User: How does a binder grip a helical surface where acidic side chains lie right beside greasy ones? The target is a bacterial MafI family immunity protein, and the starting design is a 90-residue minibinder.

Target sequence: MDHKTFRKLALGILEDLKPTYPEDRLIDAEIMITHGESKIALENICSNIHEFDISISRKLFDSIKELGSILNLNPSDWQDIEHLVKKD

Starting binder: YAEVRALIEAGRFLDALELVMDHALAGETLEENHQLVVLLNMILVYAYKRLPRPEFKSLRRDVYELATELARGDKEKIVEAVERVRRRRS

This is the structural model for those sequences.
């Protein structure tokens, strides 16, 4: 995956987060991604979802897991938020 | 930037935070403010893995207020956010 395709996937995750994730924190994530720190951005997103108990869609969770695997995040980062995936 | 990152990797989160705040007060460019936002979020990622939950929650709140104002570039509000972080730590 080249950097342009990767960056589009990451920004798509941010788009899916918009309804429930704090807007100012999305701005932080965009800044991190544009400065080449996408791994830190995703780790921060996972930690905030966990701390804020943010409900997420299955699609969003699958995207986070996919990007996290590509970035070599510790699987616990997304495993800790799997219980927040909407069932319905 | 390199100095702050080294402190973070050494686990010296409060020292790293203080250095970032010194840079925020020095009146540097908006691009440097954005670099400071990146560093603040790095501090939080490492702190999340290392700090007890109550300390992390308190640190996260203060740091996110500063990151918000840095991204906006309003110097007066940046100064107020730094003062808030420093008062909490005292």
């Amino acid at each position: 995956m080249d950097h342009k395709t990767f960056r589009k996937l990451a920004l798509g995750i941010l788009e899916d987060l918009k309804p429930t994730y704090p807007e100012d924190r999305l701005i932080d994530a965009e800044i991190m991604i544009t400065h080449g720190e996408s791994k830190i951005a995703l780790e921060n997103i996972c930690s905030n979802i966990h701390e804020f108990d943010i409900s997420i869609s299955r699609k969003l969770f699958d995207s986070i897991k996919e990007l996290g695997s590509i970035l070599n995040l510790n699987p616990s980062d997304w495993q800790d938020i799997e219980h927040l995936v909407k069932k319905d | 930037y390199a100095e702050v990152r080294a402190l973070i990797e050494a686990g010296r989160f409060l020292d790293a935070l203080e250095l970032v705040m010194d840079h925020a007060l020095a009146g540097e460019t908006l691009e440097e403010n954005h670099q400071l936002v990146v560093l603040l979020n790095m501090i939080l990622v490492y702190a999340y893995k290392r700090l007890p939950r109550p300390e992390f929650k308190s640190l996260r709140r203060d740091v996110y207020e500063l990151a918000t104002e840095l991204a906006r570039g309003d110097k007066e509000k940046i100064v107020e956010a730094v003062e808030r972080v420093r008062r909490r730590r005292s």

Advisor: It has to cover the nonpolar patches without stranding charged groups away from water or a partner. This binder approaches mainly with its third and fourth helices. Every structure and every effect on binding here comes from computation, not experiment. Each candidate makes swaps in the best binder so far, called the reference, and is compared with it.

User: What does Glu31Gly + Asn41His do to affinity?

Advisor: It sharply reduces predicted affinity. In binder helix 3, Gly31 gives up the hydrogen bond to target His35. His41 still bonds to target Asn44 and adds a bond to Asp28, but binder Arg53 loses its salt bridge to target Glu51. Glycine may loosen the helix, or the larger histidine may shift it.

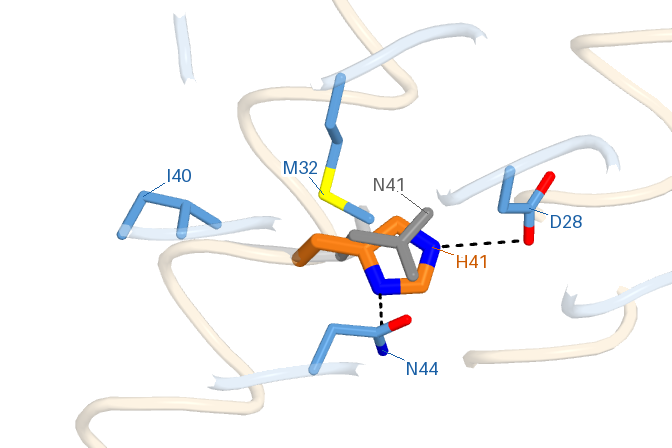
Asn41His is shown with the old side chain gray, the new one orange, and target Asp28, Met32, Ile40 and Asn44 blue. Each close-up shows one of several predicted models, with close polar atoms joined by dashes; the description keeps to bonds found in a majority of the models.

User: Is the effect of Lys49Leu + Tyr64Phe positive, negative, or null?

Advisor: Negative, in the prediction. Binder loop position 49 has no lasting target contact either way. In helix 4, Phe64 stays against target Arg25 but lacks the hydroxyl of Tyr64 and no longer bonds to target Asn48. That loss is a plausible cause, though the swaps are not separated.

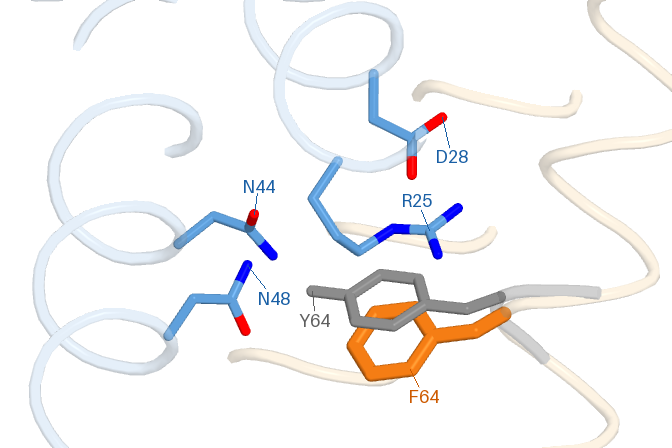
Tyr64Phe is shown with target Arg25, Asp28, Asn44 and Asn48.

User: Does Val38Ile + Arg60Phe weaken binding?

Advisor: Yes, it is predicted to. Binder Ile38, in helix 3, keeps valine's contacts and also reaches target Ile31. In helix 4, however, Phe60 loses arginine's salt bridge to target Glu51 and its contact with Phe52. Leaving that patch unattended may outweigh the extra packing.

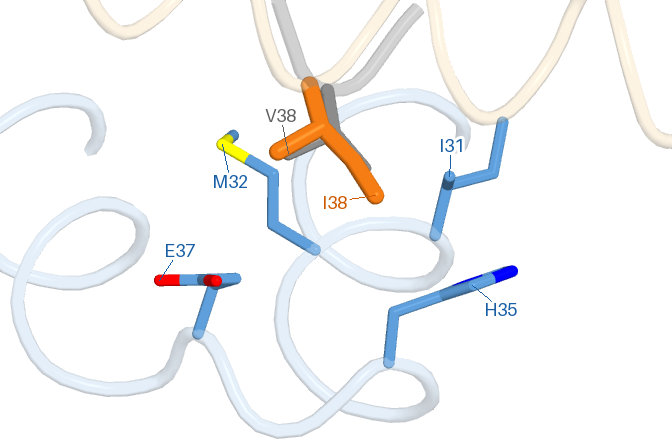
Val38Ile is shown with target Ile31, Met32, His35 and Glu37.

User: So if I introduce His23Tyr + Met42Leu, does binding go down?

Advisor: No, predicted binding goes up, and this candidate becomes the reference. Binder position 23, in helix 2, does not engage the target. Leu42, in helix 3, keeps methionine's contact with target Ile40 but not with Glu37. The contacts do not explain the gain.

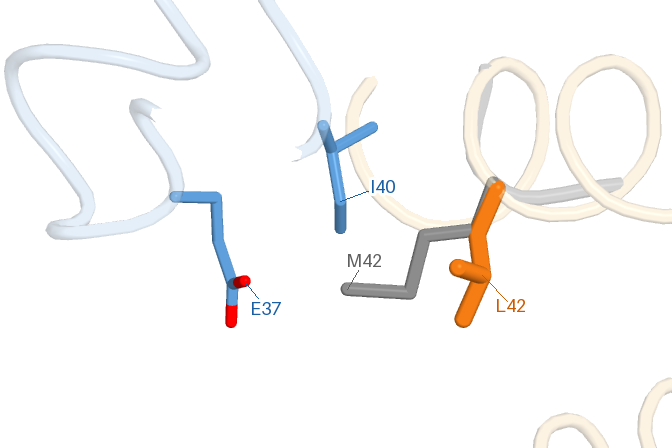
Met42Leu is shown with target Glu37 and Ile40.

User: Is it true that Val38Phe + Asn41Arg + Val45Asn + Thr68Lys would leave binding unaffected?

Advisor: No, binding is expected to drop steeply. The binder cannot be placed reliably, so its new contacts are unknown. In the reference, its Val38, Asn41 and Val45 fit against target residues including Met32 and Glu43, while its Thr68 bonds to target Arg25. Added bulk and altered polarity may spoil that fit.

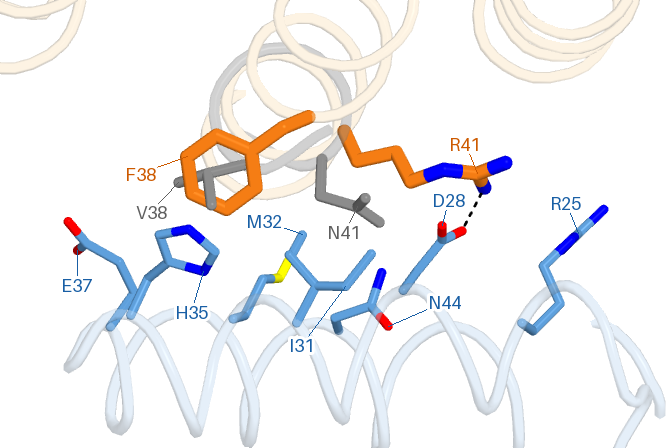
Asn41Arg + Val38Phe is shown with target residues including Asp28, Met32, His35 and Asn44.

User: What does Tyr48Arg + Phe56Tyr do to affinity?

Advisor: It raises predicted affinity, so both swaps join the reference. At the end of binder helix 3, Arg48 hydrogen-bonds to target Ser47, whereas tyrosine bonded to His50. Binder Tyr56, in helix 4, only grazes target Ser47 and Glu51. A flexible, positive side chain plausibly suits this acidic neighborhood, but either swap could contribute.

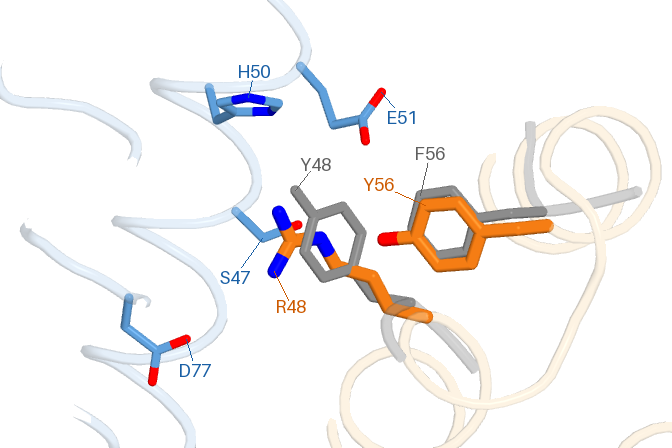
Tyr48Arg + Phe56Tyr is shown with target Ser47, His50, Glu51 and Asp77.

User: Is the effect of Glu31Asp + Arg72Lys positive, negative, or null?

Advisor: Essentially null, as computed, so the reference stays. The binder's shorter Asp31 brushes target His35 without the hydrogen bond, and Lys72, in helix 4, drops the salt bridge to target Asp24. Both links seem dispensable, perhaps because water readily replaces them.

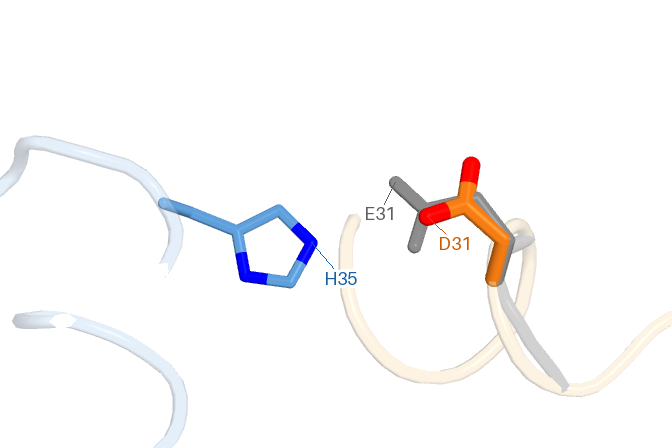
Glu31Asp is shown with target His35.

User: Does His34Phe + Leu44Met weaken binding?

Advisor: Yes, modelled binding weakens. In binder helix 3, Phe34 meets target Ile31 and His35 just as histidine does, while Met44 loses a faint contact with target Asn44. Such similar contacts leave the decline unexplained.

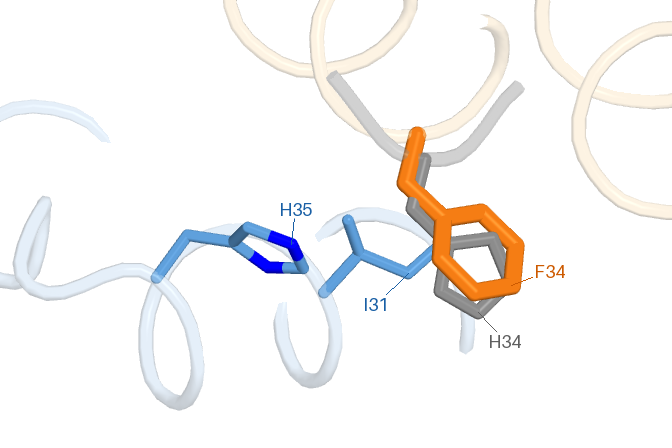
His34Phe is shown with target Ile31 and His35.

User: If I introduce His34Leu + Ser58Gly, does binding go down?

Advisor: Yes, it drops in the prediction. Binder Leu34 still lies against target Ile31 and His35, but binder Glu31 fits less closely to that histidine. Position 58 has no target partner, though glycine could destabilize binder helix 4. Since phenylalanine at 34 also accompanies a decline, histidine's polarity may matter.

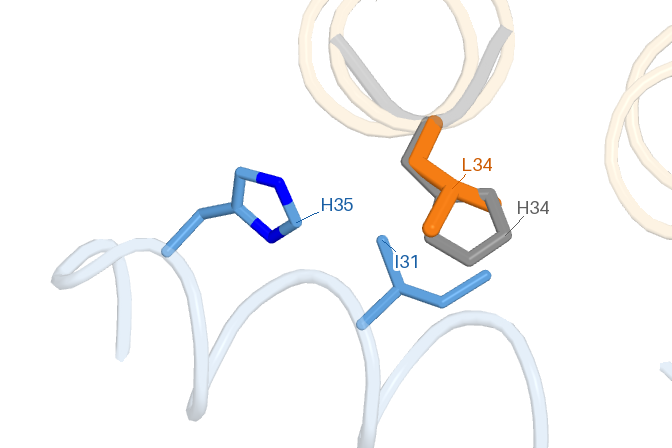
His34Leu is shown with target Ile31 and His35.

User: Would Leu14Asp + Glu18Asp + His34Leu + Thr68Lys leave binding unaffected?

Advisor: No, predicted binding falls. The swaps in binder helix 2 lie outside the interface, and Leu34 keeps histidine's neighbors. Lys68, in helix 4, remains against target Asp24 but loses threonine's hydrogen bond to Arg25, and might repel that arginine. Aspartate also favors helices poorly, so several causes are possible.

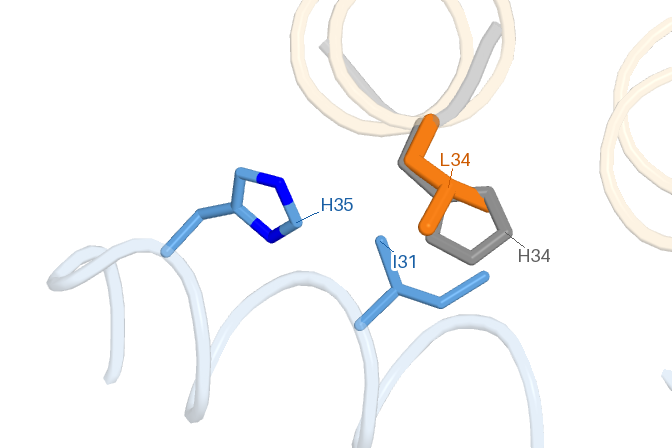
His34Leu is shown beside target Ile31 and His35.

User: What does Lys49Ile + Arg72Met do to affinity?

Advisor: It leaves computed affinity about where it is, and neither swap is kept. Binder position 49 has no stable partner before or after. Neutral Met72 gives up the salt bridge to target Asp24, again suggesting that this pairing adds little.

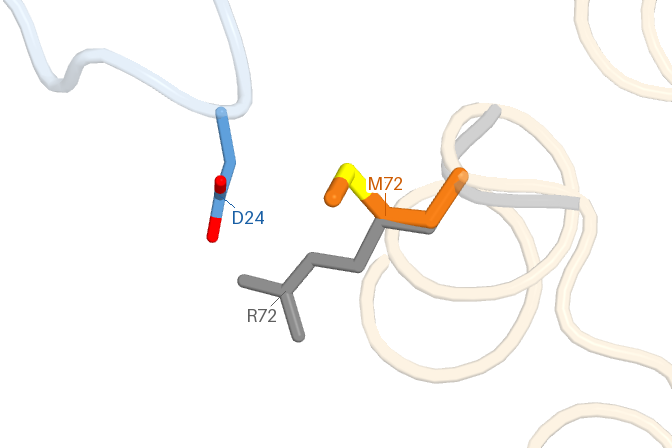
Arg72Met is shown with target Asp24.

User: Is the effect of Arg5Leu + Val37Lys positive, negative, or null?

Advisor: Strongly negative, by prediction, and no dependable bound arrangement emerges. In the reference, Arg5 in binder helix 1 pairs with target Glu37, and Val37 in helix 3 nestles against target Asp28 and Ile31. Leucine cannot form that salt bridge, and lysine may be too long and charged for valine's place, despite the nearby acid.

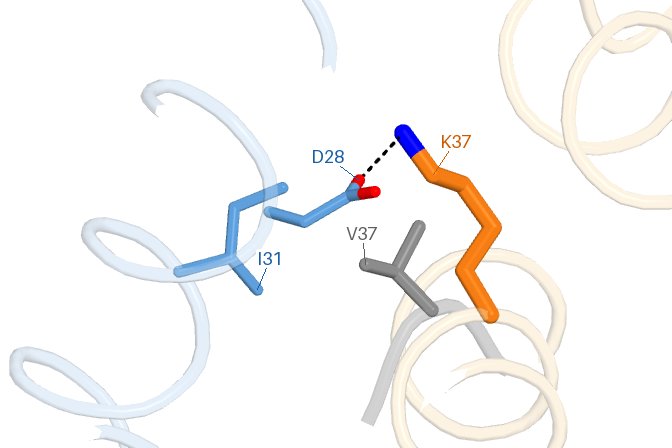
Val37Lys is shown with target Asp28 and Ile31.

User: Does Tyr1His + Asn33Tyr + Leu42Met + Arg60Met weaken binding?

Advisor: No, it strengthens predicted binding and gives a new reference. Binder positions 1 and 33 stay clear of the target, and the restored Met42 keeps the contact with target Ile40. Met60 trades the salt bridge to target Glu51, and the contact with Phe52, for packing against Glu51. Elsewhere, binder Asn41 regains its hydrogen bond to target Asn44. Position 60 apparently needs no charge, and a flexible chain may fit better than phenylalanine's ring, but no single swap can claim the gain.

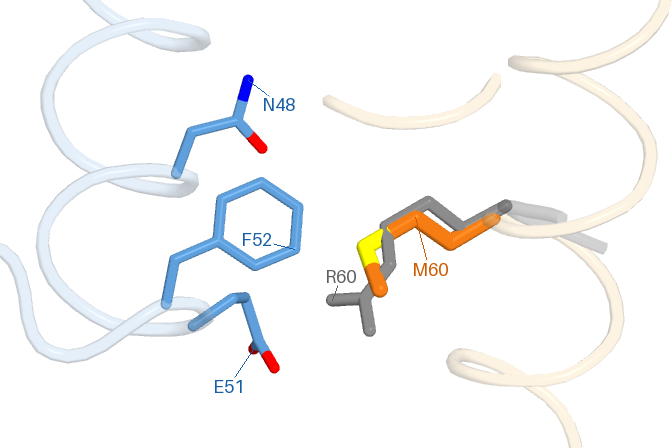
Arg60Met is shown with target Asn48, Glu51 and Phe52.

User: So if I introduce Val45Ala + Lys49Ser, does binding go down?

Advisor: No, it holds roughly steady in the model, and the reference stands. In binder helix 3, Ala45 still reaches target Ile40 but not Glu43 or Asn44. Binder Lys49, which in this reference bonds to target Ser76 and pairs with Asp80, loses both links as serine. Those contacts appear to be optional.

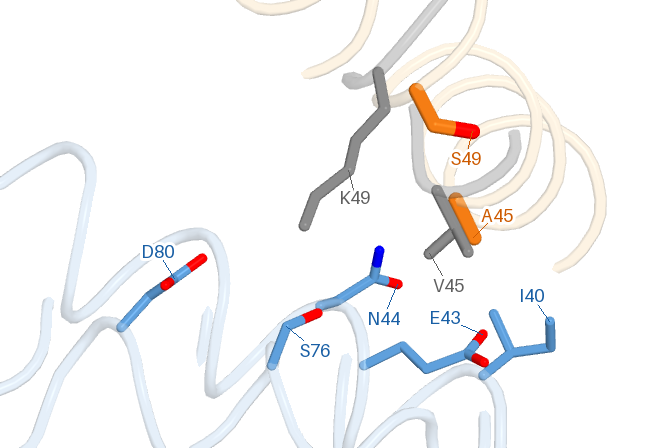
Val45Ala + Lys49Ser is shown with target Ile40, Glu43, Asn44, Ser76 and Asp80.

User: Is it true that Glu31Ile + Asn41His + Arg48Pro + Thr68Tyr would leave binding unaffected?

Advisor: No, predicted binding falls a long way. Binder Pro48 loses arginine's hydrogen bonds to target Ser47 and His50 and its salt bridge to Glu51, and may distort the helix. Binder Ile31 lets go of target His35, His41 shifts its hydrogen bond from target Asn44 to Asp28, and Tyr68 loses the bond to target Arg25. The damage may well be shared.

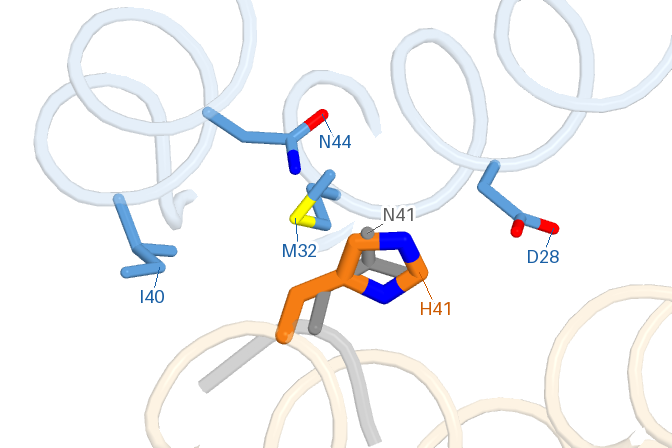
Asn41His is shown with target Asp28, Met32, Ile40 and Asn44.

User: What does Thr68Ser + Arg72Lys do to affinity?

Advisor: It leaves predicted affinity much the same, so the reference is unchanged. Binder Ser68 retains a small hydroxyl side chain, keeping the bond to target Arg25 and adding one to Asp24. Lys72 again loses the salt bridge to target Asp24 with no evident cost.

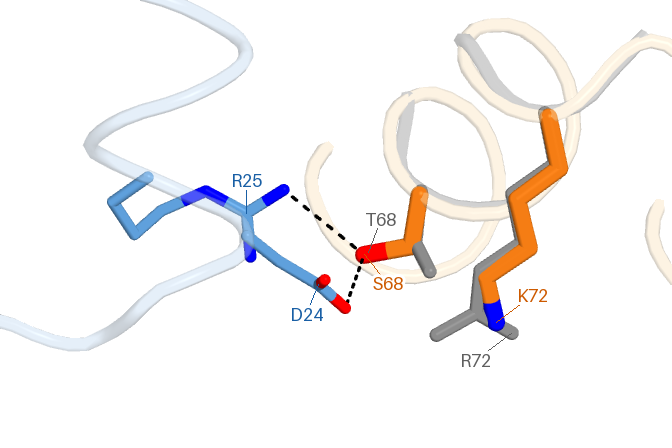
Thr68Ser + Arg72Lys is shown with target Asp24 and Arg25.

User: Is the effect of Arg5His + Val37Lys positive, negative, or null?

Advisor: The computed effect is heavily negative, and the binder's placement is too uncertain to read contacts from. Lysine may again clash where valine meets target Asp28 and Ile31. However, both candidates with Val37Lys also remove binder Arg5, the partner of target Glu37, so the causes cannot be separated.

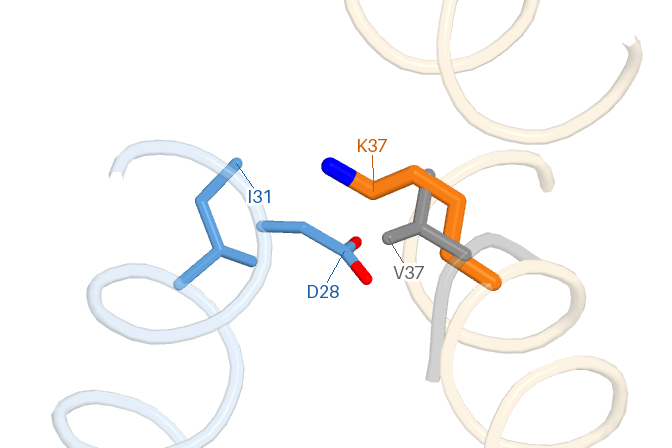
Val37Lys is shown beside target Asp28 and Ile31.

User: Does Arg48Ile + Arg72Ile weaken binding?

Advisor: Yes, greatly, according to the prediction. Binder Ile48 cannot replace arginine's polar links to target Ser47, His50 and Glu51, and neighboring Lys49 loses target Ser76 and Asp80. Ile72 drops the salt bridge to target Asp24. Since other candidates tolerate losing that bridge, position 48 is the likelier cause.

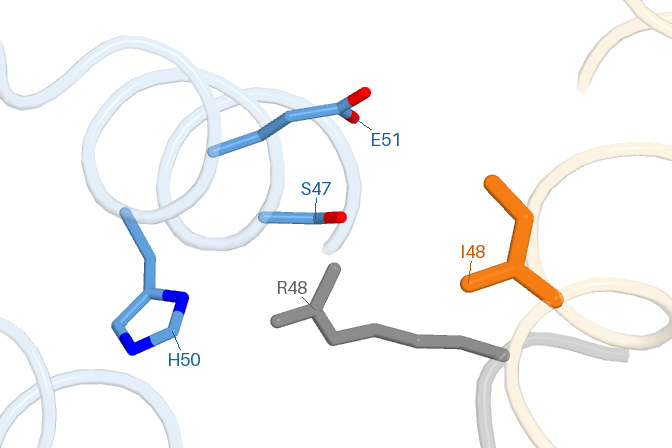
Arg48Ile is shown with target Ser47, His50 and Glu51.

User: Which design comes out best overall?

Advisor: The current reference, which is predicted to bind far better than the start and has a confidently modelled interface. It carries Tyr1His + His23Tyr + Asn33Tyr + Tyr48Arg + Phe56Tyr + Arg60Met, with position 42 back at methionine.

Final binder: HAEVRALIEAGRFLDALELVMDYALAGETLEEYHQLVVLLNMILVYARKRLPRPEYKSLMRDVYELATELARGDKEKIVEAVERVRRRRS

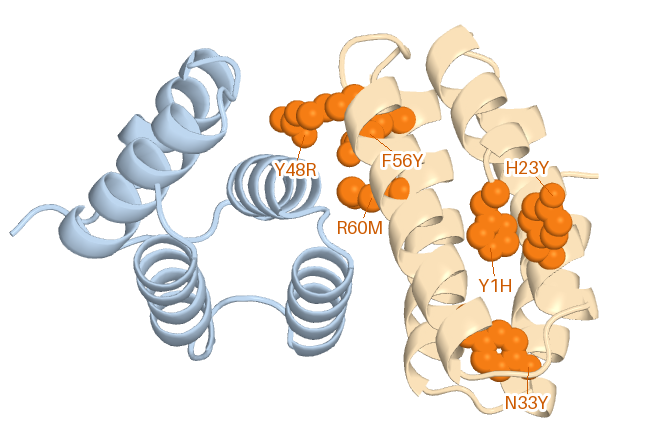
The whole final complex is shown with the target pale blue, the binder pale orange, and side chains that differ from the start as orange spheres.

User: What does this target want from a binder?

Advisor: The swaps come in groups, so lessons about single positions are inferences. Along binder helix 3, the predictions favor compact Val37 and Val38 over target Ile31 and Met32, methionine or leucine at 42 against target Ile40, and a small polar Asn41 by target Asn44. At binder position 34, they lean toward histidine over phenylalanine or leucine.

Around that core, they favor binder Arg48 facing target Ser47, His50 and Glu51, with a flexible side chain such as binder Met60 nearby. They also favor keeping binder Tyr64 for target Asn48, threonine or serine at 68 for target Arg25, and possibly Arg5 for target Glu37. The salt bridges from binder positions 49 and 72 look expendable, and alanine at 45 and aspartate at 31 seem tolerated.

The predictions argue against bulky or charged replacements at binder positions 37, 38 and 41, isoleucine or proline at 48, and large side chains at 68.